The binder covered a surface of the transcription elongation factor GreA made of strands, loops and a short helix. This surface offered exposed hydrophobic side chains, including prolines, with acidic residues along its edge. The starting design was a helical minibinder of 93 residues. The structures and the effects on binding described here came from computer prediction and were not measured, so they are best read as informed guesses.

Target sequence: MTKINESPSRAGKKVYLTAQGLADAKTELAFLKNTRRSQIAEMIHQAREYGDLTENSEYDAALEEQAMVESRISELENILKGAKVISSQHTEDFVVIGSTVKIEMDDGIDEFTIVGRVEADPSKKRISNESPLGSALVGAKKGEEVDVATPIVRYKCRVLEIK

Starting binder sequence: SEVELAKEMIKLIRKENLSEEEFKELEKLIQKLAEESMETFQGPLNYESQIKVREGSKKVFELIKDNLEEFRGKSDEQIIKKMMRVLIDVLLQ

Folding the sequences together gives this model.
Amino acid sequence: MTKINESPSRAGKKVYLTAQGLADAKTELAFLKNTRRSQIAEMIHQAREYGDLTENSEYDAALEEQAMVESRISELENILKGAKVISSQHTEDFVVIGSTVKIEMDDGIDEFTIVGRVEADPSKKRISNESPLGSALVGAKKGEEVDVATPIVRYKCRVLEIK
Amino acid sequence: SEVELAKEMIKLIRKENLSEEEFKELEKLIQKLAEESMETFQGPLNYESQIKVREGSKKVFELIKDNLEEFRGKSDEQIIKKMMRVLIDVLLQ
């Protein structure tokens, strides 16, 4: 049994990101601290005024979102403390940080851009070089097959294109 | 753990008759599993991505609920990979 869910954030690595990545991180942090945190605190405060919280699903959802927001704030603050700005260069010969890679997985073809941990944004097709998927792809060449495994799923991924 | 959440989800999917409470339990299991598995698979999720994963988990729940017999015929791995495909697709939109 292969364990792959060890935390990558404790690998002693410096945090590197592009100027845009730094700006994006600061923007997200500001939104969470200055806007979203207060919105959620107010939602929780209003829910407490009713006095019966054991059957209030909206209260439970608000508590869950508060935990998400506070966790992300802490993570962003730590990232920004150690951030170093770099310019990314890449090649079509093999996958590096900054590469856009088209891959074939068991269940489909997907395209991702490999970025540093702080620039990760899966909704924009940016995956972390420290994730199981990103770390398996870094250094791979076109046509190479790599294994990606989590506690519940295993994929074989083949690199189709590198841009 | 992701493994325990996956086992509980699959156990509920394979029950012949689910009560309303069991469907609610299934939905909550899917949401927790989606959040944990996507963070493990692709790395840390920013706030927008976390919201999308929650939206995707609702799509996974609806897909499973509406197609229970199809899912009962799948292996555990096939069920999990189908869930992951839906989540990846939602996240990339």

In the starting model, F41 and Q42 in the binder's second helix lay against target L133, T150, Y155, P122 and I127. In the fifth helix, K81 and R85 paired with target aspartates, while the binder's N-terminus rested on target P151. Each round mutated the parent sequence, meaning the best design up to that point, and was compared with it.

## Round 1: T40S

The mutation T40S ranked better than the starting design. Position 40, in the second helix, lay against target T150 as either threonine or serine, so removing a methyl group preserved the local contact. The differences appeared around it. Binder F41 gained a backbone hydrogen bond with target L133 and a contact with V148, and binder E2 reached target I152. Meanwhile, binder L45, S49 and Q50 lost contacts with target P122, D121 and M68, respectively. The smaller side chain may have let the neighboring backbone settle closer to the target. T40S was carried forward.

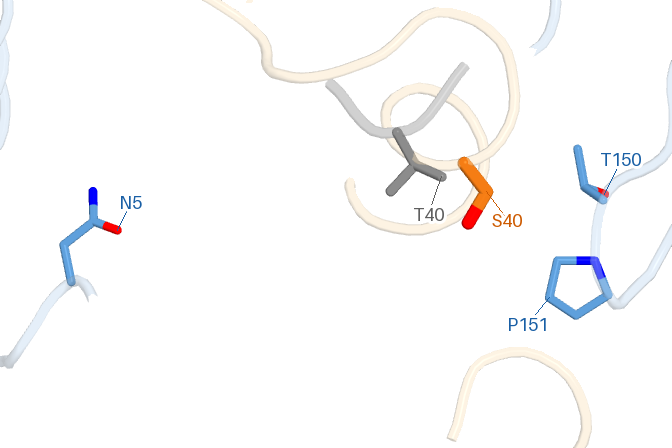
T40S near target T150 and P151, with the old side chain in gray, the new one in orange and target residues in blue. Here and below, any dashes link polar atoms that lie close in one sampled model; only those that persist from model to model count as bonds in the text.

## Round 2: E21K

Predicted binding was weaker with E21K. This position in the second helix made no stable contact with the target as glutamate or lysine, and the only new contact, between binder L92 and target D110, did not explain the decline. Reversing a charge can disturb electrostatics within a binder, but that remained conjecture here. The parent sequence kept E21.

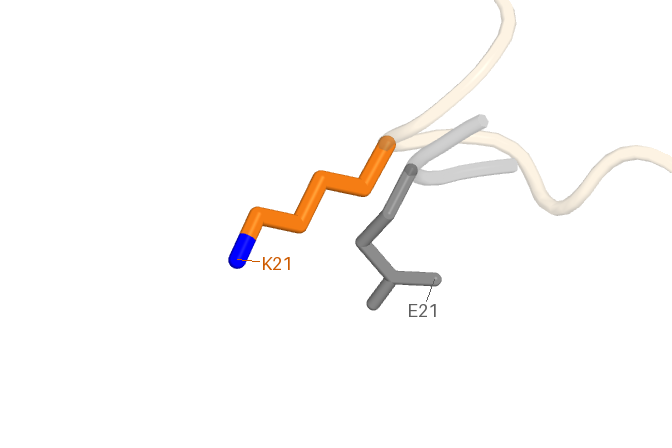
E21K, with no target residue close enough to be drawn.

## Round 3: I80L

I80L left the ranking essentially unchanged. Both isomers, placed in the fifth helix, rested against target I152, which suggested that this hydrophobic contact was indifferent to where the side chain branched. Binder L92 picked up contacts with target D110, F112 and K125 without evident benefit. The mutation was not adopted in this round.

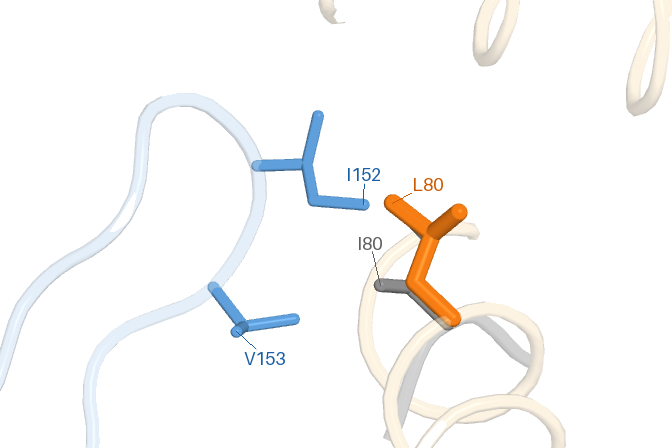
I80L beside target I152 and V153.

## Round 4: S40N, I64V and M84F

Together, S40N, I64V and M84F ranked lower than the parent sequence. Asparagine at position 40 gave up the contact with target T150 and only grazed S131 and P132. Position 64, in the third helix, had no lasting target contact before or after. In the fifth helix, M84 had just brushed target Y155, whereas phenylalanine lay against I152, V153 and Y155.

Elsewhere, binder Q42 formed a backbone hydrogen bond with target S128, and binder E2 left target P151. The larger ring may have gained its contacts by shifting the binder, although no single mutation could be blamed. All three were discarded.

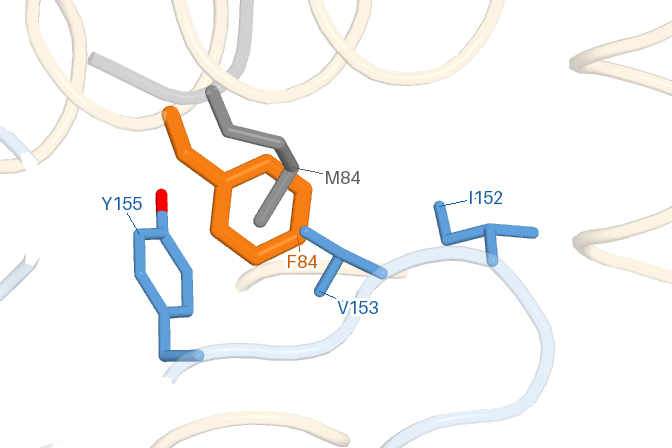
M84F with target I152, V153 and Y155.

## Round 5: R54E, R85Y and L92M

The combination of R54E, R85Y and L92M ranked far worse. No reliable binding arrangement emerged, so only the old contacts could be interpreted. Binder R54, in the third helix, and L92, in the fifth, had touched the target only lightly. R85, however, had formed salt bridges with target D107 and D110, which an uncharged tyrosine could not replace. That loss was the most plausible cause, though it was not tested alone. The parent sequence was retained.

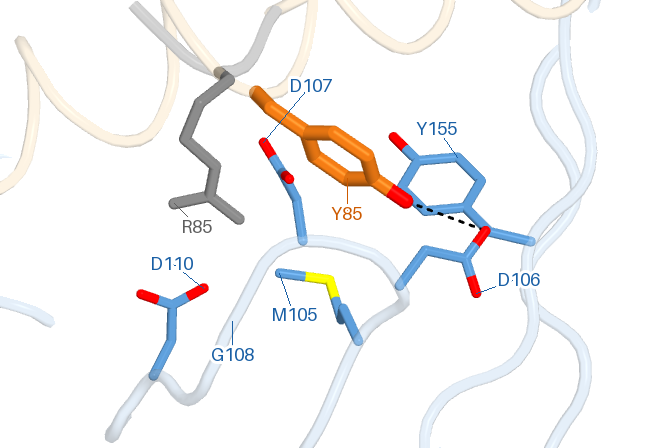
R85Y among target D106, D107, D110 and Y155.

## Round 6: K81Y

With K81Y alone, predicted binding was much weaker, and the binder could not be placed on the target with confidence. This fifth-helix lysine had served two purposes. Its hydrocarbon stem lay along target V153 and Y155, while it also made a salt bridge with D106 and a hydrogen bond to the backbone of R154. Tyrosine offered a hydrophobic surface but had neither the charge nor the flexibility, which probably accounted for the result. K81 stayed.

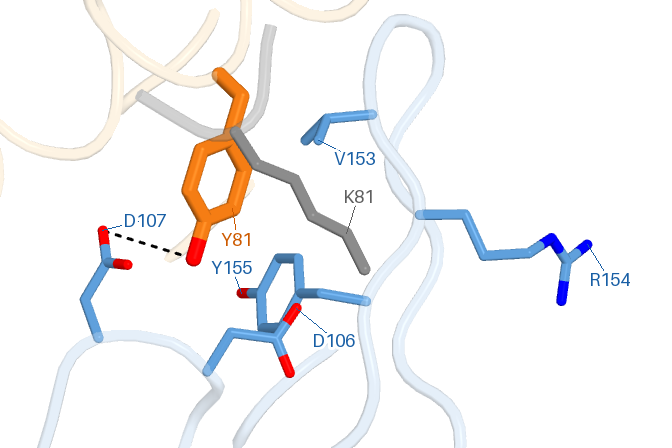
K81Y near target D106, V153, R154 and Y155.

## Round 7: M84W

The M84W variant ranked far lower than the parent sequence. Methionine had only skimmed target Y155, and with tryptophan the position of the binder became uncertain. A light contact evidently did not imply spare room: the rigid indole ring was probably too large to fit between the fifth helix and the target strand. This agreed with the decline of the variant containing M84F, and methionine was kept.

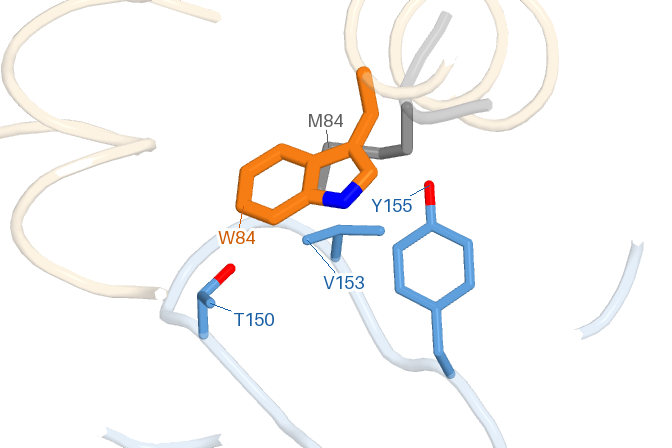
M84W facing target T150, V153 and Y155.

## Round 8: I10L and Q93N

The pair I10L and Q93N ranked higher. Position 10, in the first helix, had no persistent target contact as either residue. At the C-terminus, Q93 had grazed target S123, and the shorter asparagine grazed D110 instead. Binder L92 gained a contact with target P122, while binder S40 lost its contact with T150.

These small shifts gave no clear explanation. Leucine generally suits a helix better than isoleucine and may have steadied the binder's fold, but the two mutations were not separated. Both entered the parent sequence.

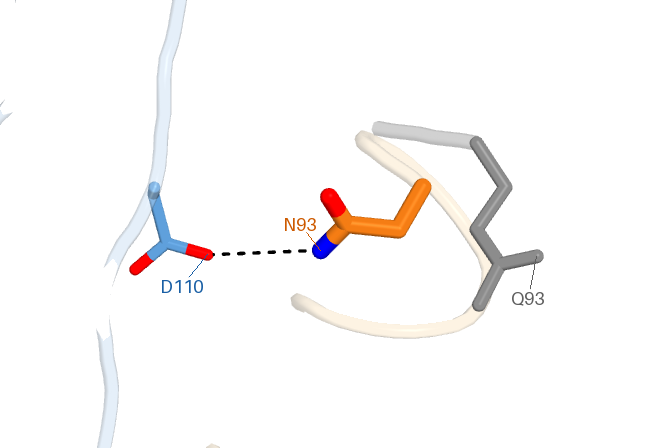
Q93N next to target D110.

## Round 9: I80V, K81L and R85E

A variant carrying I80V, K81L and R85E was predicted to bind much more weakly, and no dependable model of its complex was obtained. All three positions lay in the fifth helix. Valine shortened a side chain that had touched target I152 and V153. Leucine removed the charge that had paired with D106, and glutamate put a negative charge where arginine had bridged D107 and D110. Repulsion from this acidic patch was a likely contributor, although the individual effects were unresolved. None of the mutations was kept.

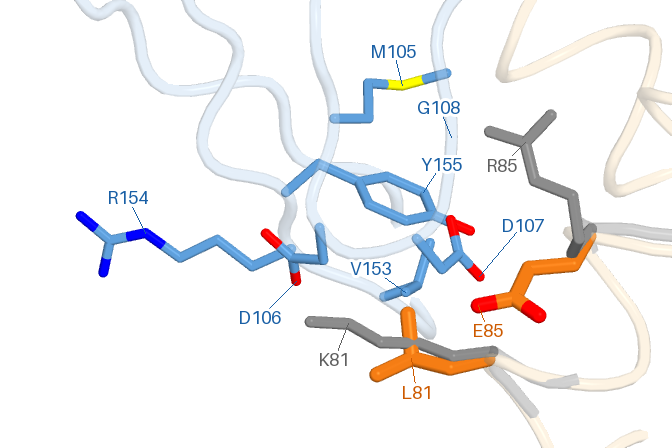
K81L and R85E near target D106, D107, V153 and Y155, with the variant laid onto the earlier design's pose.

## Round 10: Q42F

Q42F made predicted binding stronger. Glutamine at this second-helix position had lain against target P122 and I127. Phenylalanine preserved those contacts and also reached L133. All of these target side chains are nonpolar, so a hydrophobic ring probably suited them better than an amide, which is costly to bury without hydrogen-bonding partners.

Binder E48 also gained a salt bridge with target K124, S49 recovered its hydrogen bond to D121, and S40 returned to T150. Contacts from binder S49 to target P122 and from I80 to V153 were lost. Q42F was carried forward.

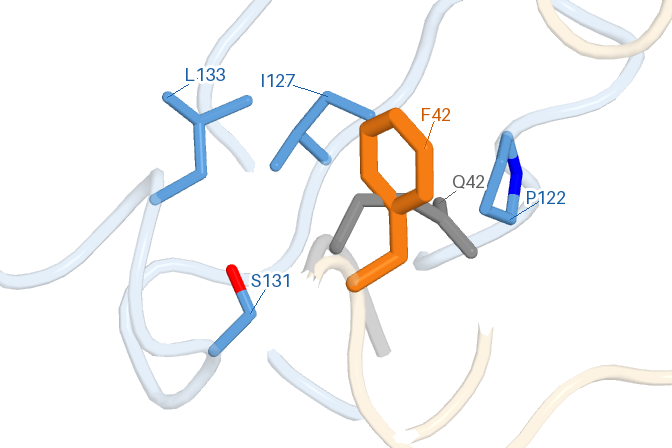
Q42F with target P122, I127, S131 and L133.

## Round 11: S40N

Introduced alone, S40N ranked about level with the parent sequence. Asparagine lay against target T150 just as serine had, so the site appeared to accept either small polar residue. This cast doubt on S40N as the cause of the decline in round 4, although the parent sequence had changed since then. Serine was retained.

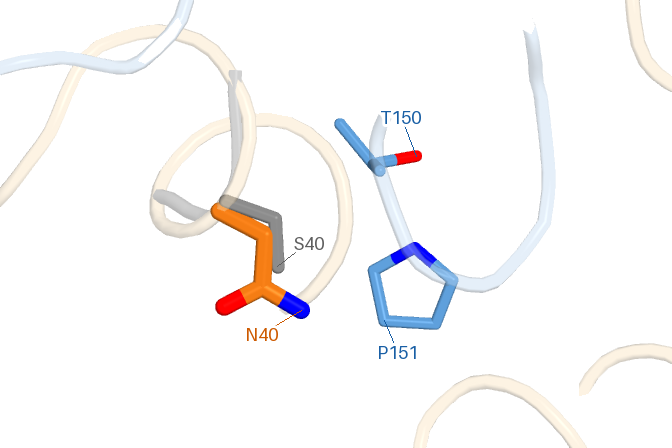
S40N beside target T150 and P151, with the old binder laid onto the new pose.

## Round 12: F41L, I80L and L91V

The triple mutation F41L, I80L and L91V ranked better. F41 had spread across target M105, L133, V148, T150 and Y155. Leucine touched only L133 and T150 among these, and it made a backbone hydrogen bond with L133. In the fifth helix, L80 maintained the contact with target I152 and V91 maintained that with P122. Binder S49 also regained its contact with P122.

A smaller side chain at position 41 may have allowed a closer backbone approach, compensating for the reduced coverage. I80L had been neutral in an earlier parent sequence, which pointed toward the other two mutations without distinguishing them. All three were adopted.

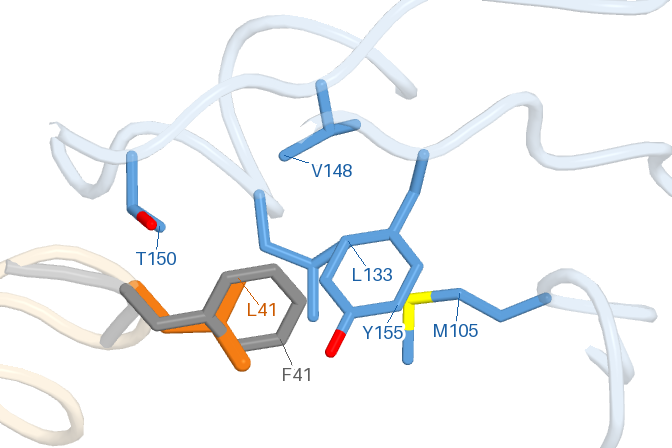
F41L among target M105, L133, V148, T150 and Y155.

## Round 13: L41T

The binder was predicted to bind more weakly after L41T. Threonine preserved the backbone hydrogen bond with target L133 but lost the packing against L133 and T150. Binder K81 and M84 also came away from target Y155, while binder L33 gained a contact with I152. Threonine was probably too short and polar for this hydrophobic site, and the backbone bond alone appeared insufficient. L41 remained.

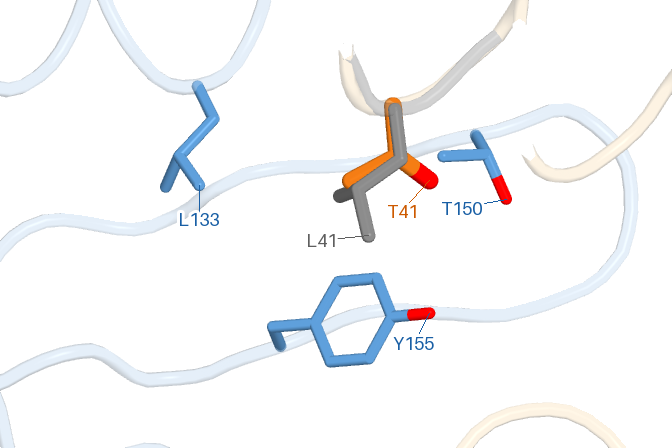
L41T near target L133, T150 and Y155, with the old binder laid onto the new pose.

## Round 14: F42N

F42N ranked below the parent sequence. Asparagine still touched target P122 and I127 but did not reach L133. Binder M84 lost its contact with target Y155, and L92 lost its contact with D110. Like the original glutamine, asparagine placed a polar amide on a nonpolar patch, a likely reason that both fared worse than phenylalanine. F42 was kept.

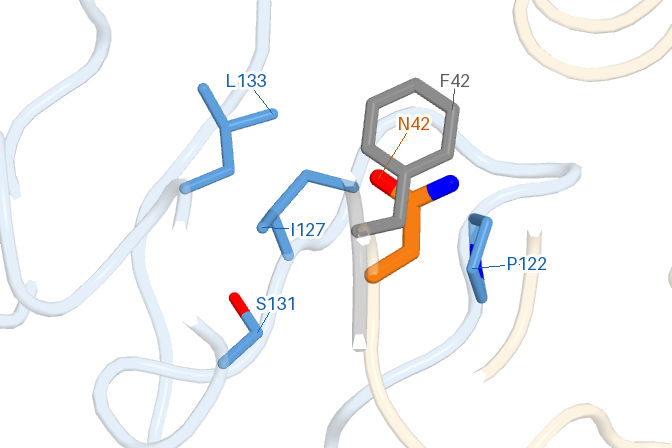
F42N facing target P122, I127, S131 and L133.

## Round 15: E2Y, S49H and L92Y

Predicted binding was far weaker with E2Y, S49H and L92Y combined. Tyrosine at position 2, in the first helix, touched target P151 and I152 as glutamate had. Histidine at position 49, in the third helix, stayed against P122 but lost serine's hydrogen bonds to D121 and the backbone of S123. Tyrosine at position 92 left D110, kept P122, and extended to F112, K125 and I127.

Binder N46 also lost its hydrogen bond to target D121, and F42 came away from P122. The bulkier residues may have disrupted the fit around this target loop, outweighing new hydrophobic contacts such as those of binder L41 with target V148 and Y155. Their separate contributions were unknown, and the set was discarded.

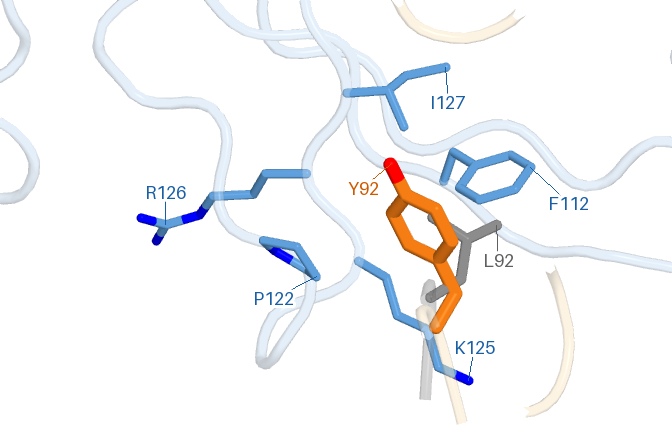
L92Y with target F112, P122, K125 and I127, with the old binder laid onto the new pose.

## Round 16: F42M

F42M made no appreciable difference to the ranking. Methionine touched target P122 and I127 but not L133. Binder M84 lost its contact with target Y155, and binder L33 gained one with I152. Methionine thus reached the same target residues as glutamine and asparagine, yet matched phenylalanine in rank. This suggested that hydrophobic character mattered more at position 42 than an aromatic ring or the contact with L133. The parent sequence was left unchanged.

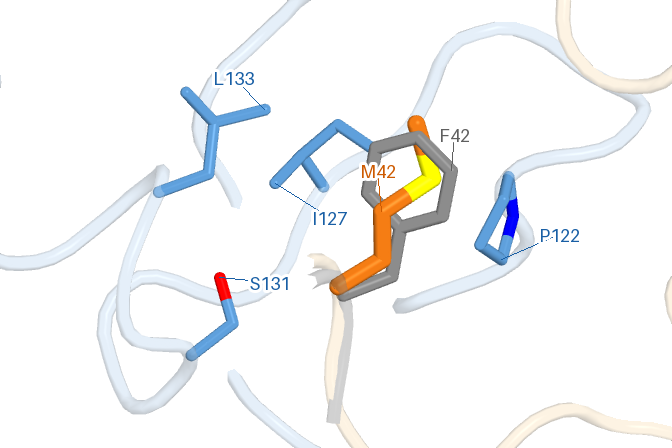
F42M beside target P122, I127, S131 and L133.

## The resulting design and what GreA favored

The best design came from round 12 and carried I10L, T40S, F41L, Q42F, I80L, L91V and Q93N. It ranked far better than the starting design, and its interface was predicted with confidence.

Final binder sequence: SEVELAKEMLKLIRKENLSEEEFKELEKLIQKLAEESMESLFGPLNYESQIKVREGSKKVFELIKDNLEEFRGKSDEQILKKMMRVLIDVVLN

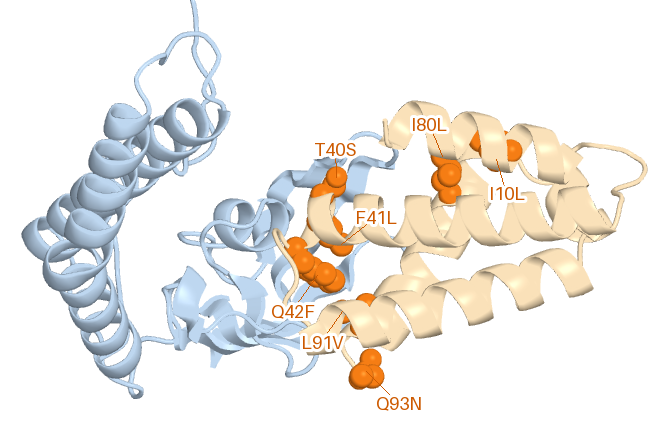
The whole final complex, with the target in pale blue, the binder in pale orange and side chains that differ from the start as orange spheres.

The predictions favored a hydrophobic center supplied by binder positions 41 and 42. Leucine suited position 41, against target L133 and T150, and phenylalanine or methionine suited position 42, against P122 and I127. Beside them, position 40 accepted serine or asparagine. Aliphatic residues at positions 80 and 91 covered target I152 and P122, and methionine at position 84 lay against V153 and Y155.

Around this center, the predictions favored long, positively charged side chains facing the target's aspartates: K81 for D106, and R85 for D107 and D110. The small polar binder residues N46 and S49 supplied hydrogen bonds to the target loop at D121. The evidence for K81 included a single mutation, whereas that for R85 and S49 came only from combinations, and N46 was never varied.

The changes to avoid, according to these predictions, were polar residues at positions 41 and 42, loss of the positive charges at 81 and probably 85, and large rings at 84, with a more tentative warning against rings at 49 and 92.